Side chains at the interface of an antibody and a DUF1659 protein

A helical stretch, flanked by strands and short loops, forms the surface that this antibody Fv covers on its target, a DUF1659 domain-containing protein from Lactobacillaceae. Every structure and binding outcome described here is computed, not measured.

The target sequence: MAVQTVFNSSKLRIDYMKEGSEKLKSLTLTNLDKNATNEQIGQIVDSVKPLINGTIAAFYLTKVERGIDDAD

The starting antibody: VH: EVQLVQSGAEVKKPGESLKISCKGSGYTFTKDPIGWVRQMPGKGLEWMGMIFPLIGYSYYSEKFKVQVTISADKSISTAYLQWSSLKASDTAMYYCARQNTKLGFALDYWGQGTLVTVSS VL: DIVMTQTPLSLSVTPGQPASISCRSSQSLVSRDGKNLLHWYLQKPGQSPQLLIYEASKRFSGVPDRFSGSGSGTDFTLKISRVEAEDVGVYYCMQSVDAPLTFGQGTKVEIK

In silico complex, binder last:
């Protein structure tokens, strides 16, 4: 079996605590470009700050690839 | 020089659909959100929502969440505001504006506005 | 939602005299970076709004120095040191600290 993978999806999850709260919340942004640079990720995080209005605890980039059977 | 150029005025009847556009130039279109602002005749400004063109993520003020769709085509540096079924109460001036992330999300450049008139 | 309250709603000013507009928010507008995310706009008759002051006190490019902003937290003021005929229109404050972004009701400034 000749196995290859193709890009399926990429997402950014931002874990944060809203101002005045100790509860950890998450904002998940899908449809990231497969070649998103760290600079572009920084721009996305900056752009969503009004949606968070709090302290960013962490953020995670998840890339998913789908396996295909490349048997001729 | 940054410019936001909106599509022209529209006269519509209740129940019709409409999609208006906002084309950005003079900056990297994907770098900042585009916000949409409504101004009803003789009234103040209302922020409707925004789109992050880089990823196509839209956020809506609760008042507008089911009333409109905000979208973008980053390949032509254009944001859109659309209705599937217009109401007479949708009669207003609609502005797009760049939400400049480096200026604390201030709306630093505005389109010229698109007047939408909905009357039977 | 953060409620933005402007006072006065209407202001009639003799040319060359100062004008002052107050904006009060229902919640603090201080961001995590310590910035006051409060902005001021002018909409002249028949025109799109234009940015005057961003982050409470910073003058946007091309805005005359007779416009100044001050305040922090929940109380903000826009001052025009000497009102000119071209300053007539409706002034709005807006917060950008917490979505949805919200405007004040507007202050109509006119020359008497």
């Amino acid at each position: 079996m000749a196995v290859q993978t193709v890009f399926n999806s990429s997402k950014l999850r931002i874990d944060y605590m809203k101002e005045g709260s100790e509860k950890l919340k998450s904002l998940t942004l899908t449809n990231l470009d497969k070649n998103a640079t760290n600079e572009q990720i920084g721009q996305i995080v900056d752009s969503v700050k009004p949606l968070i209005n709090g302290t960013i605890a962490a953020f995670y980039l998840t890339k998913v690839e789908r396996g295909i059977d490349d048997a001729d | 020089e940054v410019q936001l150029v909106q599509s022209g005025a529209e006269v519509k009847k209740p129940g019709e659909s409409l999609k208006i556009s906002c084309k950005g130039s003079g900056y990297t279109f994907t770098k900042d959100p585009i916000g949409w602002v409504r101004q009803m005749p003789g009234k103040g400004l209302e922020w409707m929502g925004m789109i992050f063109p880089l990823i196509g993520y839209s956020y809506y003020s609760e008042k507008f969440k089911v009333q409109v769709t905000i979208s973008a085509d980053k390949s032509i540096s254009t944001a859109y505001l659309q209705w599937s079924s217009l109401k007479a109460s949708d009669t207003a001036m609609y502005y797009c504006a760049r939400q400049n992330t480096k200026l604390g999300f201030a709306l630093d450049y505005w389109g010229q506005g698109t007047l939408v008139t909905v009357s039977s | 939602d953060i409620v933005m309250t402007q006072t006065p709603l209407s202001l009639s000013v003799t040319p060359g005299q100062p004008a002052s507009i107050s904006c009060r928010s229902s919640q603090s507008l201080v961001s995590r970076d310590g910035k006051n995310l409060l902005h001021w706009y002018l909409q002249k008759p028949g025109q799109s709004p234009q940015l005057l002051i961003y982050e409470a006190s910073k003058r946007f490019s091309g805005v005359p120095d007779r416009f100044s902003g001050s305040g922090s937290g929940t109380d903000f003021t826009l001052k025009i040191s000497r009102v000119e005929a071209e300053d007539v229109g409706v002034y709005y404050c807006m917060q950008s600290v917490d979505a949805p972004l919200t405007f004040g009701q507007g202050t109509k400034v006119e020359i008497k």

Antibody residues carry H: or L: for the heavy or light chain, target residues have no prefix, and numbering is sequential along each chain. At the start, CDR-H2 covers a hydrophobic patch of Leu29, Leu32, Ile44 and Leu51, CDR-H3 lies on the helix from Asp46 to Pro50, and the light chain meets the helix end and nearby strands. Each variant is built on, and compared with, the best design so far, the incumbent.

Is H:Phe105Asn positive, negative or null for predicted affinity? Null, most likely. In CDR-H3, the phenylalanine rests against Asp46, Ser47, Lys49 and Pro50, whereas asparagine only grazes the helix. New packing elsewhere, of H:Thr101 on Asp46 and L:Arg32 on Thr55, may offset the loss, or the ring may contribute little. The starting design stays.

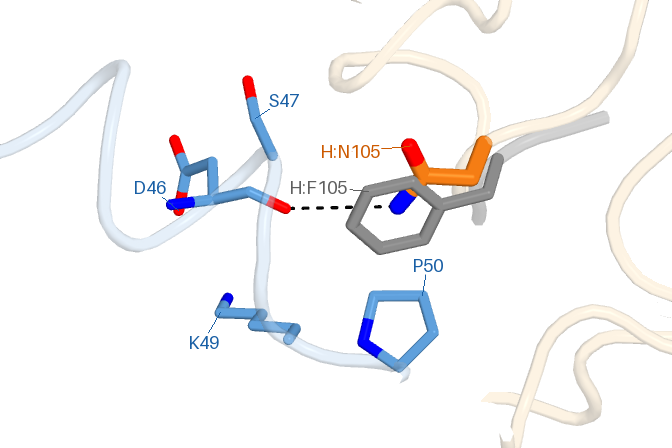
H:Phe105Asn beside Asp46, Ser47, Lys49 and Pro50, with the old side chain gray, the new one orange and target residues blue. These views use one predicted model apiece and draw its polar contacts as dashes; the text counts only contacts that most of the models share.

Does L:Ala99Met push the computed affinity up or down? Down. This CDR-L3 alanine nestles against Pro50 and Leu51, and its backbone hydrogen-bonds to that of Pro50. The methionine variant has no reliable pose, but such a close backbone approach plausibly leaves little room for a longer side chain.

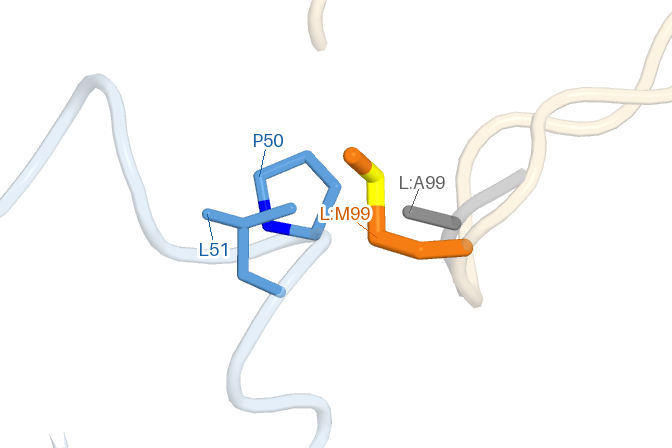
L:Ala99Met laid onto the earlier design's pose, with Pro50 and Leu51.

Does H:Ile55Asn weaken or strengthen the modelled association? It weakens it. The isoleucine in CDR-H2 touches Leu29, Leu32 and Ile44. Asparagine cannot be placed with confidence, though a polar amide is probably a poor match for these hydrocarbon side chains.

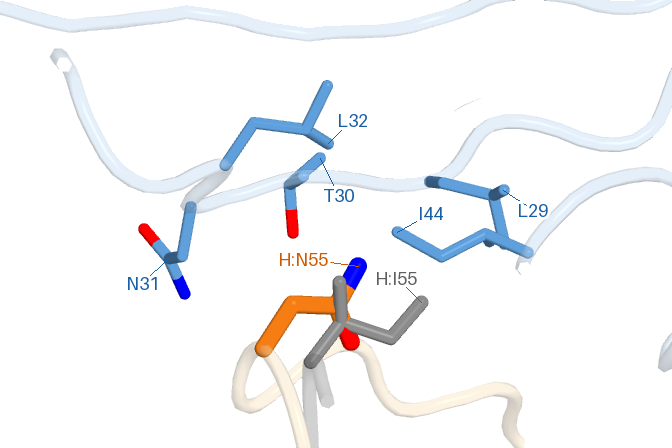
H:Ile55Asn with Leu29, Thr30, Asn31, Leu32 and Ile44.

What is H:Phe105Gln predicted to do to target engagement? Probably strengthen it. Glutamine gives up the ring's broad contact with the helix but still leans on Pro50, and it hydrogen-bonds to the backbone of Asp46 and Ser47. H:Thr101 also gains contact with Asp46. One methylene longer than asparagine, glutamine seems to have the reach to bring its amide to the target's main chain. This variant becomes the incumbent.

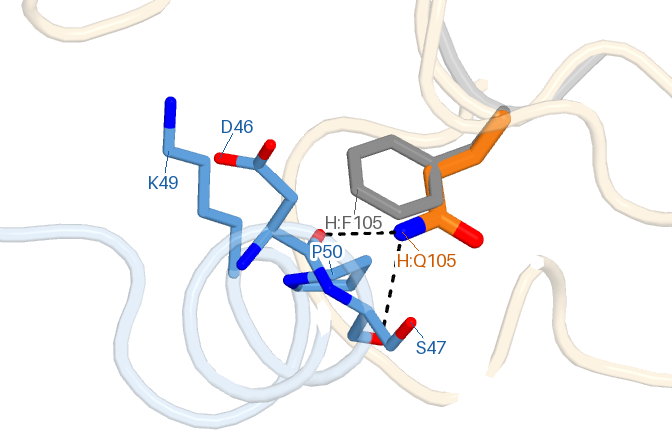
H:Phe105Gln with Asp46, Ser47, Lys49 and Pro50.

How does L:Ala99Arg rate for expected affinity: positive, negative or null? Strongly negative, most likely. Where alanine sits against Pro50 and Leu51 with its backbone hydrogen bond, arginine yields no trustworthy pose. As with methionine, crowding is a likely cause, perhaps compounded by placing a charge against nonpolar residues.

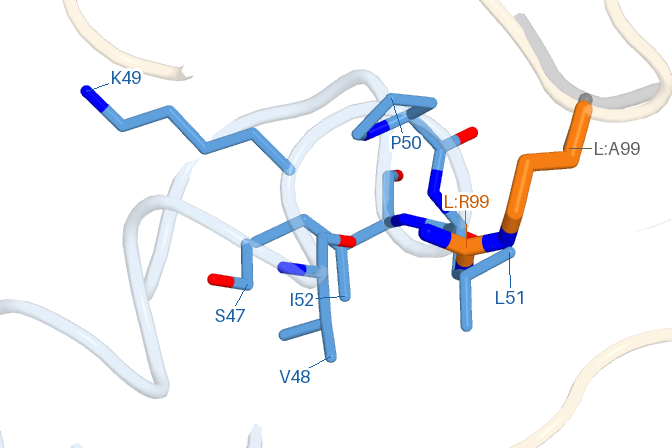
L:Ala99Arg laid onto the earlier design's pose, with Ser47 through Ile52.

Which way does L:Arg32Val move the predicted affinity? Up. This CDR-L1 arginine forms a salt bridge with Glu19 in the starting design, but in the incumbent it only hydrogen-bonds to Thr55. Valine settles against Gly54 instead. Glycine leaves the strand's backbone accessible, which may suit a compact side chain better than a long, flexible one. The substitution is carried forward.

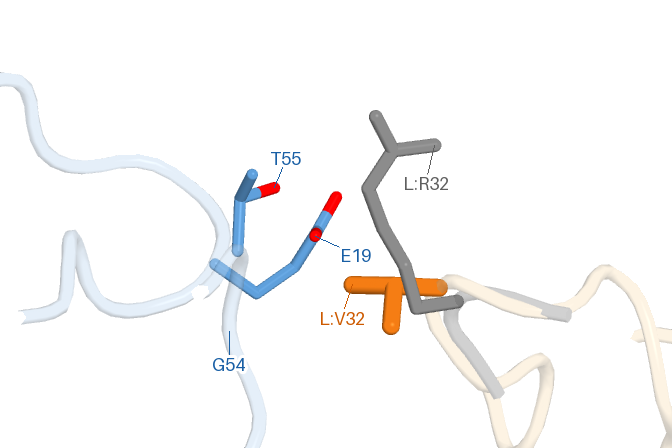
L:Arg32Val with Glu19, Gly54 and Thr55.

Do H:Phe52Leu and L:Asp98Leu together weaken or strengthen the computed association? They strengthen it. In CDR-H2, phenylalanine contacts Gln43, Ile44 and Ser47, while leucine shifts along the helix to Ser47 and Val48. In CDR-L3, the other leucine keeps the aspartate's contact with Asn53 but forfeits its salt bridge to Lys18, and L:Leu101 loses touch with Pro50. A better nonpolar fit may outweigh those losses, but neither substitution can be credited alone. Both enter the incumbent.

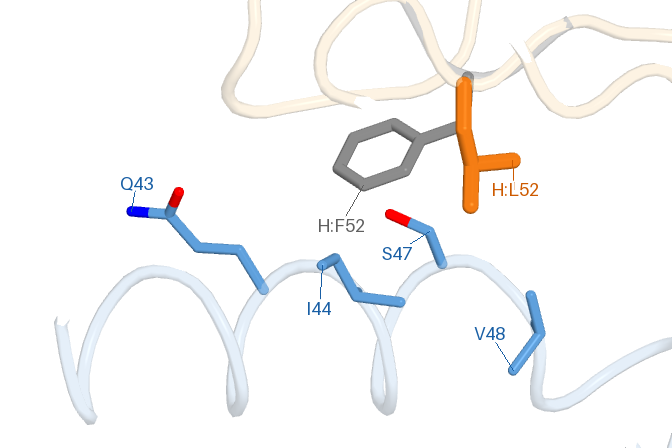
H:Phe52Leu with Gln43, Ile44, Ser47 and Val48.

What should we expect from H:Gln105Leu combined with L:Ser96Leu? Probably weaker engagement. H:Leu105 lies against Ser47 and Pro50 but cannot make glutamine's hydrogen bonds, while L:Leu96 in CDR-L3 presses on Pro50, which serine only brushes. Elsewhere, H:Lys31 gains a salt bridge with Glu39, and H:Leu52 trades Val48 for Ile44. The missing amide is a reasonable suspect, though the pair's effects cannot be separated. Neither is kept.

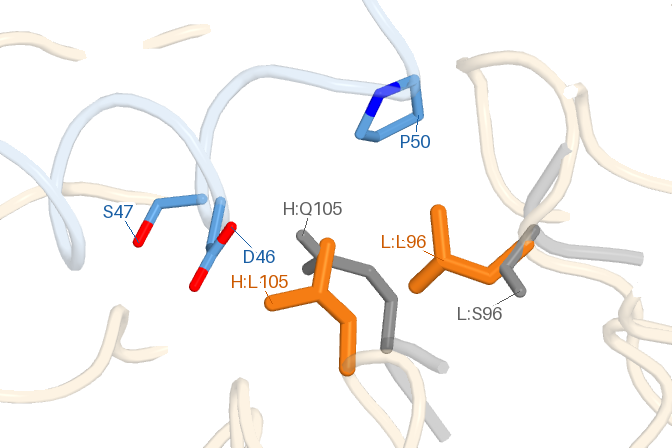
H:Gln105Leu and L:Ser96Leu with Asp46, Ser47 and Pro50.

Is the pairing of H:Leu54Val and H:Tyr59Lys positive, negative or null for modelled affinity? Negative by a wide margin, most likely. Both sit in CDR-H2. Leucine spans Gln40 and Ile44, whereas the shorter valine reaches only Ile44. Lysine still touches Leu51, as tyrosine does, but replaces an aromatic face with a flexible, charged chain. Either change, or both, could spoil coverage of the hydrophobic patch.

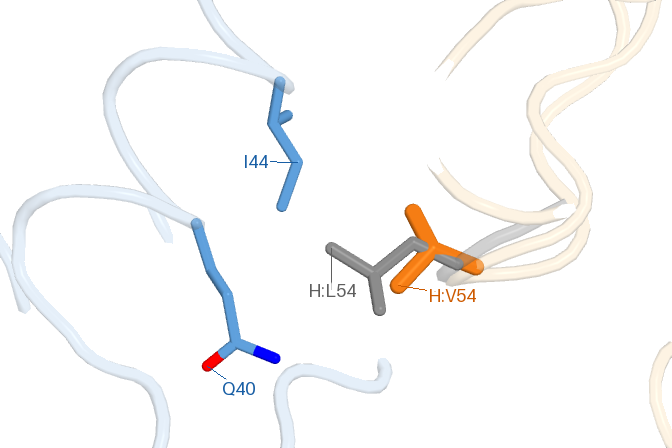
H:Leu54Val with Gln40 and Ile44.

Does H:Gln105Tyr send the predicted affinity up or down? Down. Tyrosine retains the hydrogen bond to the Asp46 backbone and lies against Asp46 and Pro50, but drops the bond to Ser47. In the light chain, L:Val32 leaves Gly54, L:Asp33 loses its salt bridge to Lys49, and L:Ala99 stops packing against Pro50. A bulky ring may fit this site less comfortably than a slim amide.

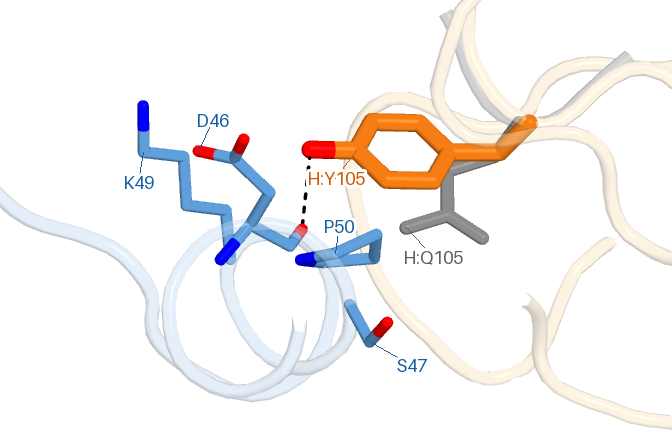
H:Gln105Tyr with Asp46, Ser47, Lys49 and Pro50.

Is the modelled association weaker or stronger with H:Tyr57Arg? Weaker. The CDR-H2 tyrosine bridges Leu29 on a strand and Leu51 on the helix. Arginine merely skims Thr28 and Leu29, and H:Leu52 slips off Val48. The target's leucines appear to prefer the cover of a ring to a charged neighbor.

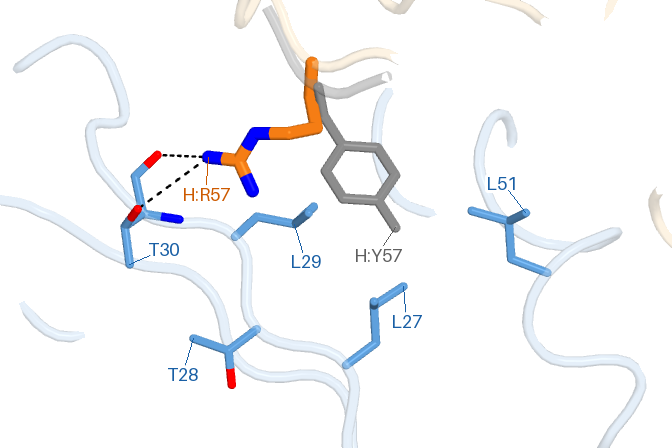
H:Tyr57Arg with Leu27, Thr28, Leu29, Thr30 and Leu51.

What is the predicted consequence of H:Lys31Asn? Probably no change in engagement. Both residues at this CDR-H1 position rest against Gln43, and asparagine adds a hydrogen bond to it. That bond may simply replace one with water, for little net gain. The incumbent keeps its lysine.

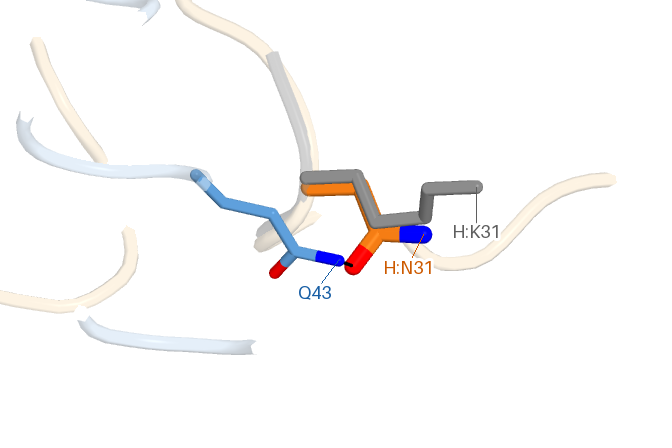
H:Lys31Asn with Gln43.

Does H:Leu52Ile count as positive, negative or null for computed affinity? Null, most likely. Isoleucine holds on to Ser47 but lacks leucine's contact with Val48, which suggests that this contact is not decisive. Leucine stays.

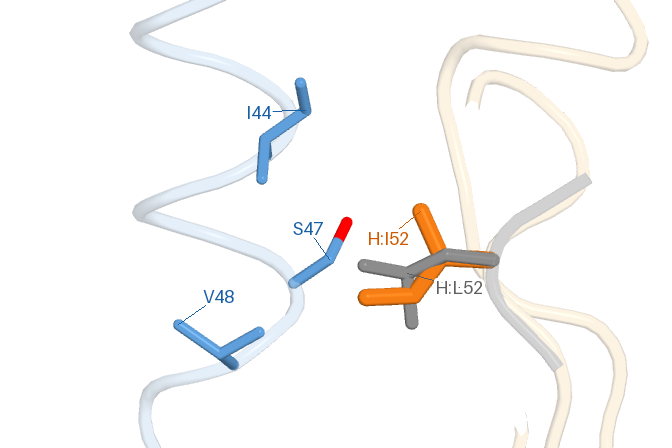
H:Leu52Ile with Ile44, Ser47 and Val48.

Do H:Ile55Leu and L:Val97Ile push the expected affinity up or down? Neither direction, it seems. H:Leu55 preserves the packing with Leu29, Leu32 and Ile44, along with a backbone hydrogen bond to Asn31. In CDR-L3, L:Ile97 settles against Asn53, where valine has only glancing contact with Lys49, Pro50 and Asn53. These conservative swaps appear tolerated together, and the incumbent stands.

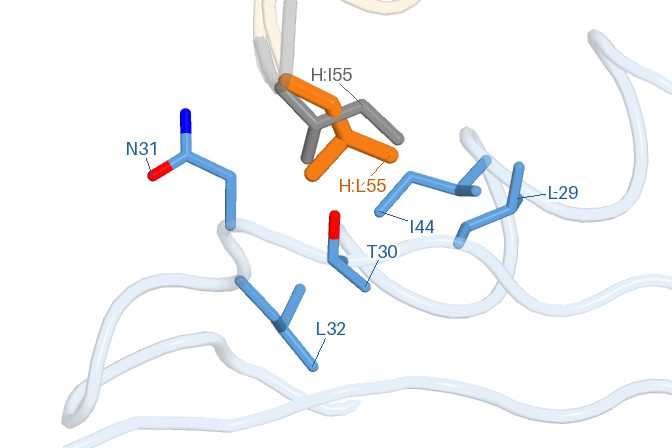
H:Ile55Leu with Leu29, Thr30, Asn31, Leu32 and Ile44.

Does H:Met50Phe weaken or strengthen the predicted association? It does neither. Both side chains meet Leu51 from CDR-H2, although H:Leu52 loses Val48 in the variant. Either hydrophobic residue seems adequate, and methionine remains.

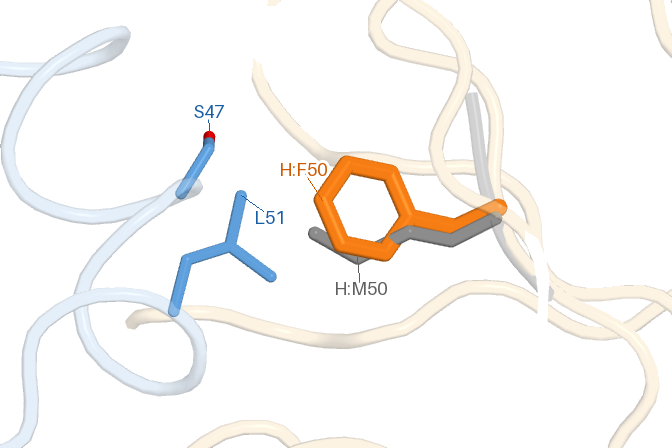
H:Met50Phe with Ser47 and Leu51.

What does H:Gln105Arg mean for modelled engagement? Probably much weaker engagement. Arginine keeps the Pro50 contact and the hydrogen bond to the Asp46 backbone, but not the bond to Ser47. Also gone are the contacts of H:Leu52 with Val48 and L:Val32 with Gly54, and the salt bridge from L:Asp33 to Lys49. Those losses alone may not explain so large a drop; extra length and a positive charge near Lys49 could contribute.

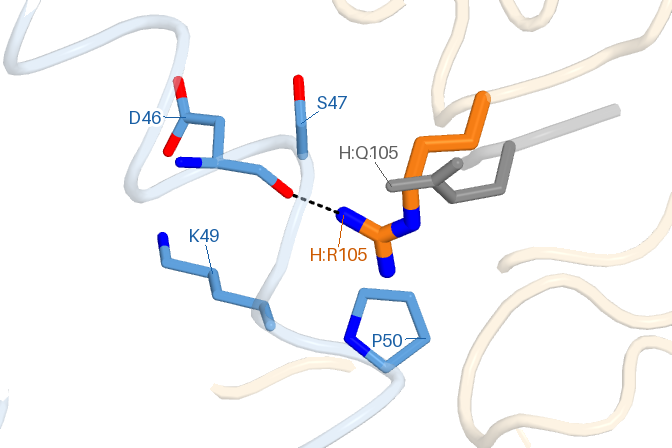
H:Gln105Arg with Asp46, Ser47, Lys49 and Pro50.

Is L:Ser96Gly positive, negative or null for predicted affinity? Null, most likely, so serine stays. Both residues scarcely reach Pro50. Yet H:Gln105 loses its bond to Ser47, L:Val32 leaves Gly54, and L:Asp33 parts from Lys49. The contacts do not explain this neutral result, and it cautions against blaming those same losses for the outcomes of tyrosine and arginine at H:105.

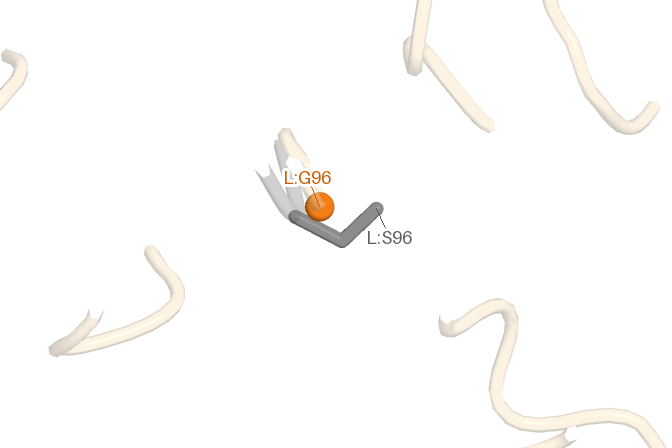
L:Ser96Gly, with no target residue close enough to be drawn.

The best design overall carries H:Phe52Leu, H:Phe105Gln, L:Arg32Val and L:Asp98Leu. It ranks far above the start in predicted binding, with moderate confidence in its modelled interface.

Its sequence: VH: EVQLVQSGAEVKKPGESLKISCKGSGYTFTKDPIGWVRQMPGKGLEWMGMILPLIGYSYYSEKFKVQVTISADKSISTAYLQWSSLKASDTAMYYCARQNTKLGQALDYWGQGTLVTVSS VL: DIVMTQTPLSLSVTPGQPASISCRSSQSLVSVDGKNLLHWYLQKPGQSPQLLIYEASKRFSGVPDRFSGSGSGTDFTLKISRVEAEDVGVYYCMQSVLAPLTFGQGTKVEIK

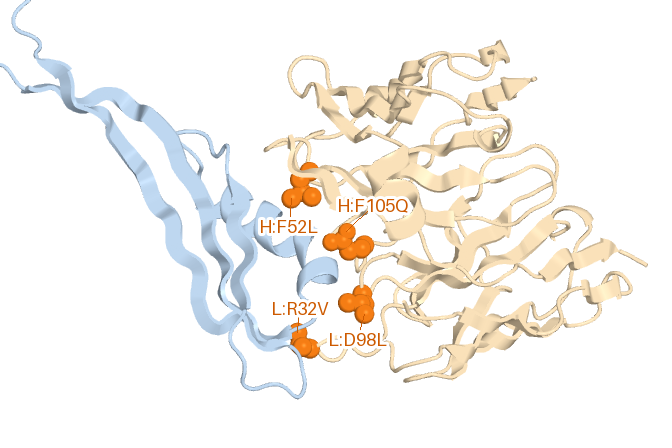
The whole final complex, with the target pale blue, the binder pale orange and side chains that differ from the start as orange spheres.

Against this target, the predictions favor nonpolar cover for Leu29, Leu32, Ile44 and Leu51. That means isoleucine or leucine at H:55, tyrosine at H:57, and methionine or phenylalanine at H:50, with H:Leu54 and H:Tyr59 retained, though these two are tested only together. Along the helix, leucine or isoleucine serves at H:52, and H:105 does best with glutamine, a neutral amide long enough to reach the backbone around Asp46.

On the light chain, the predictions favor a small alanine at L:99 against Pro50 and a compact valine at L:32 beside Gly54. Leucine at L:98, next to Asn53, is supported only as part of a pair. They disfavor long side chains at L:99, polar or charged replacements over the hydrophobic patch, and tyrosine or, especially, arginine in place of glutamine at H:105.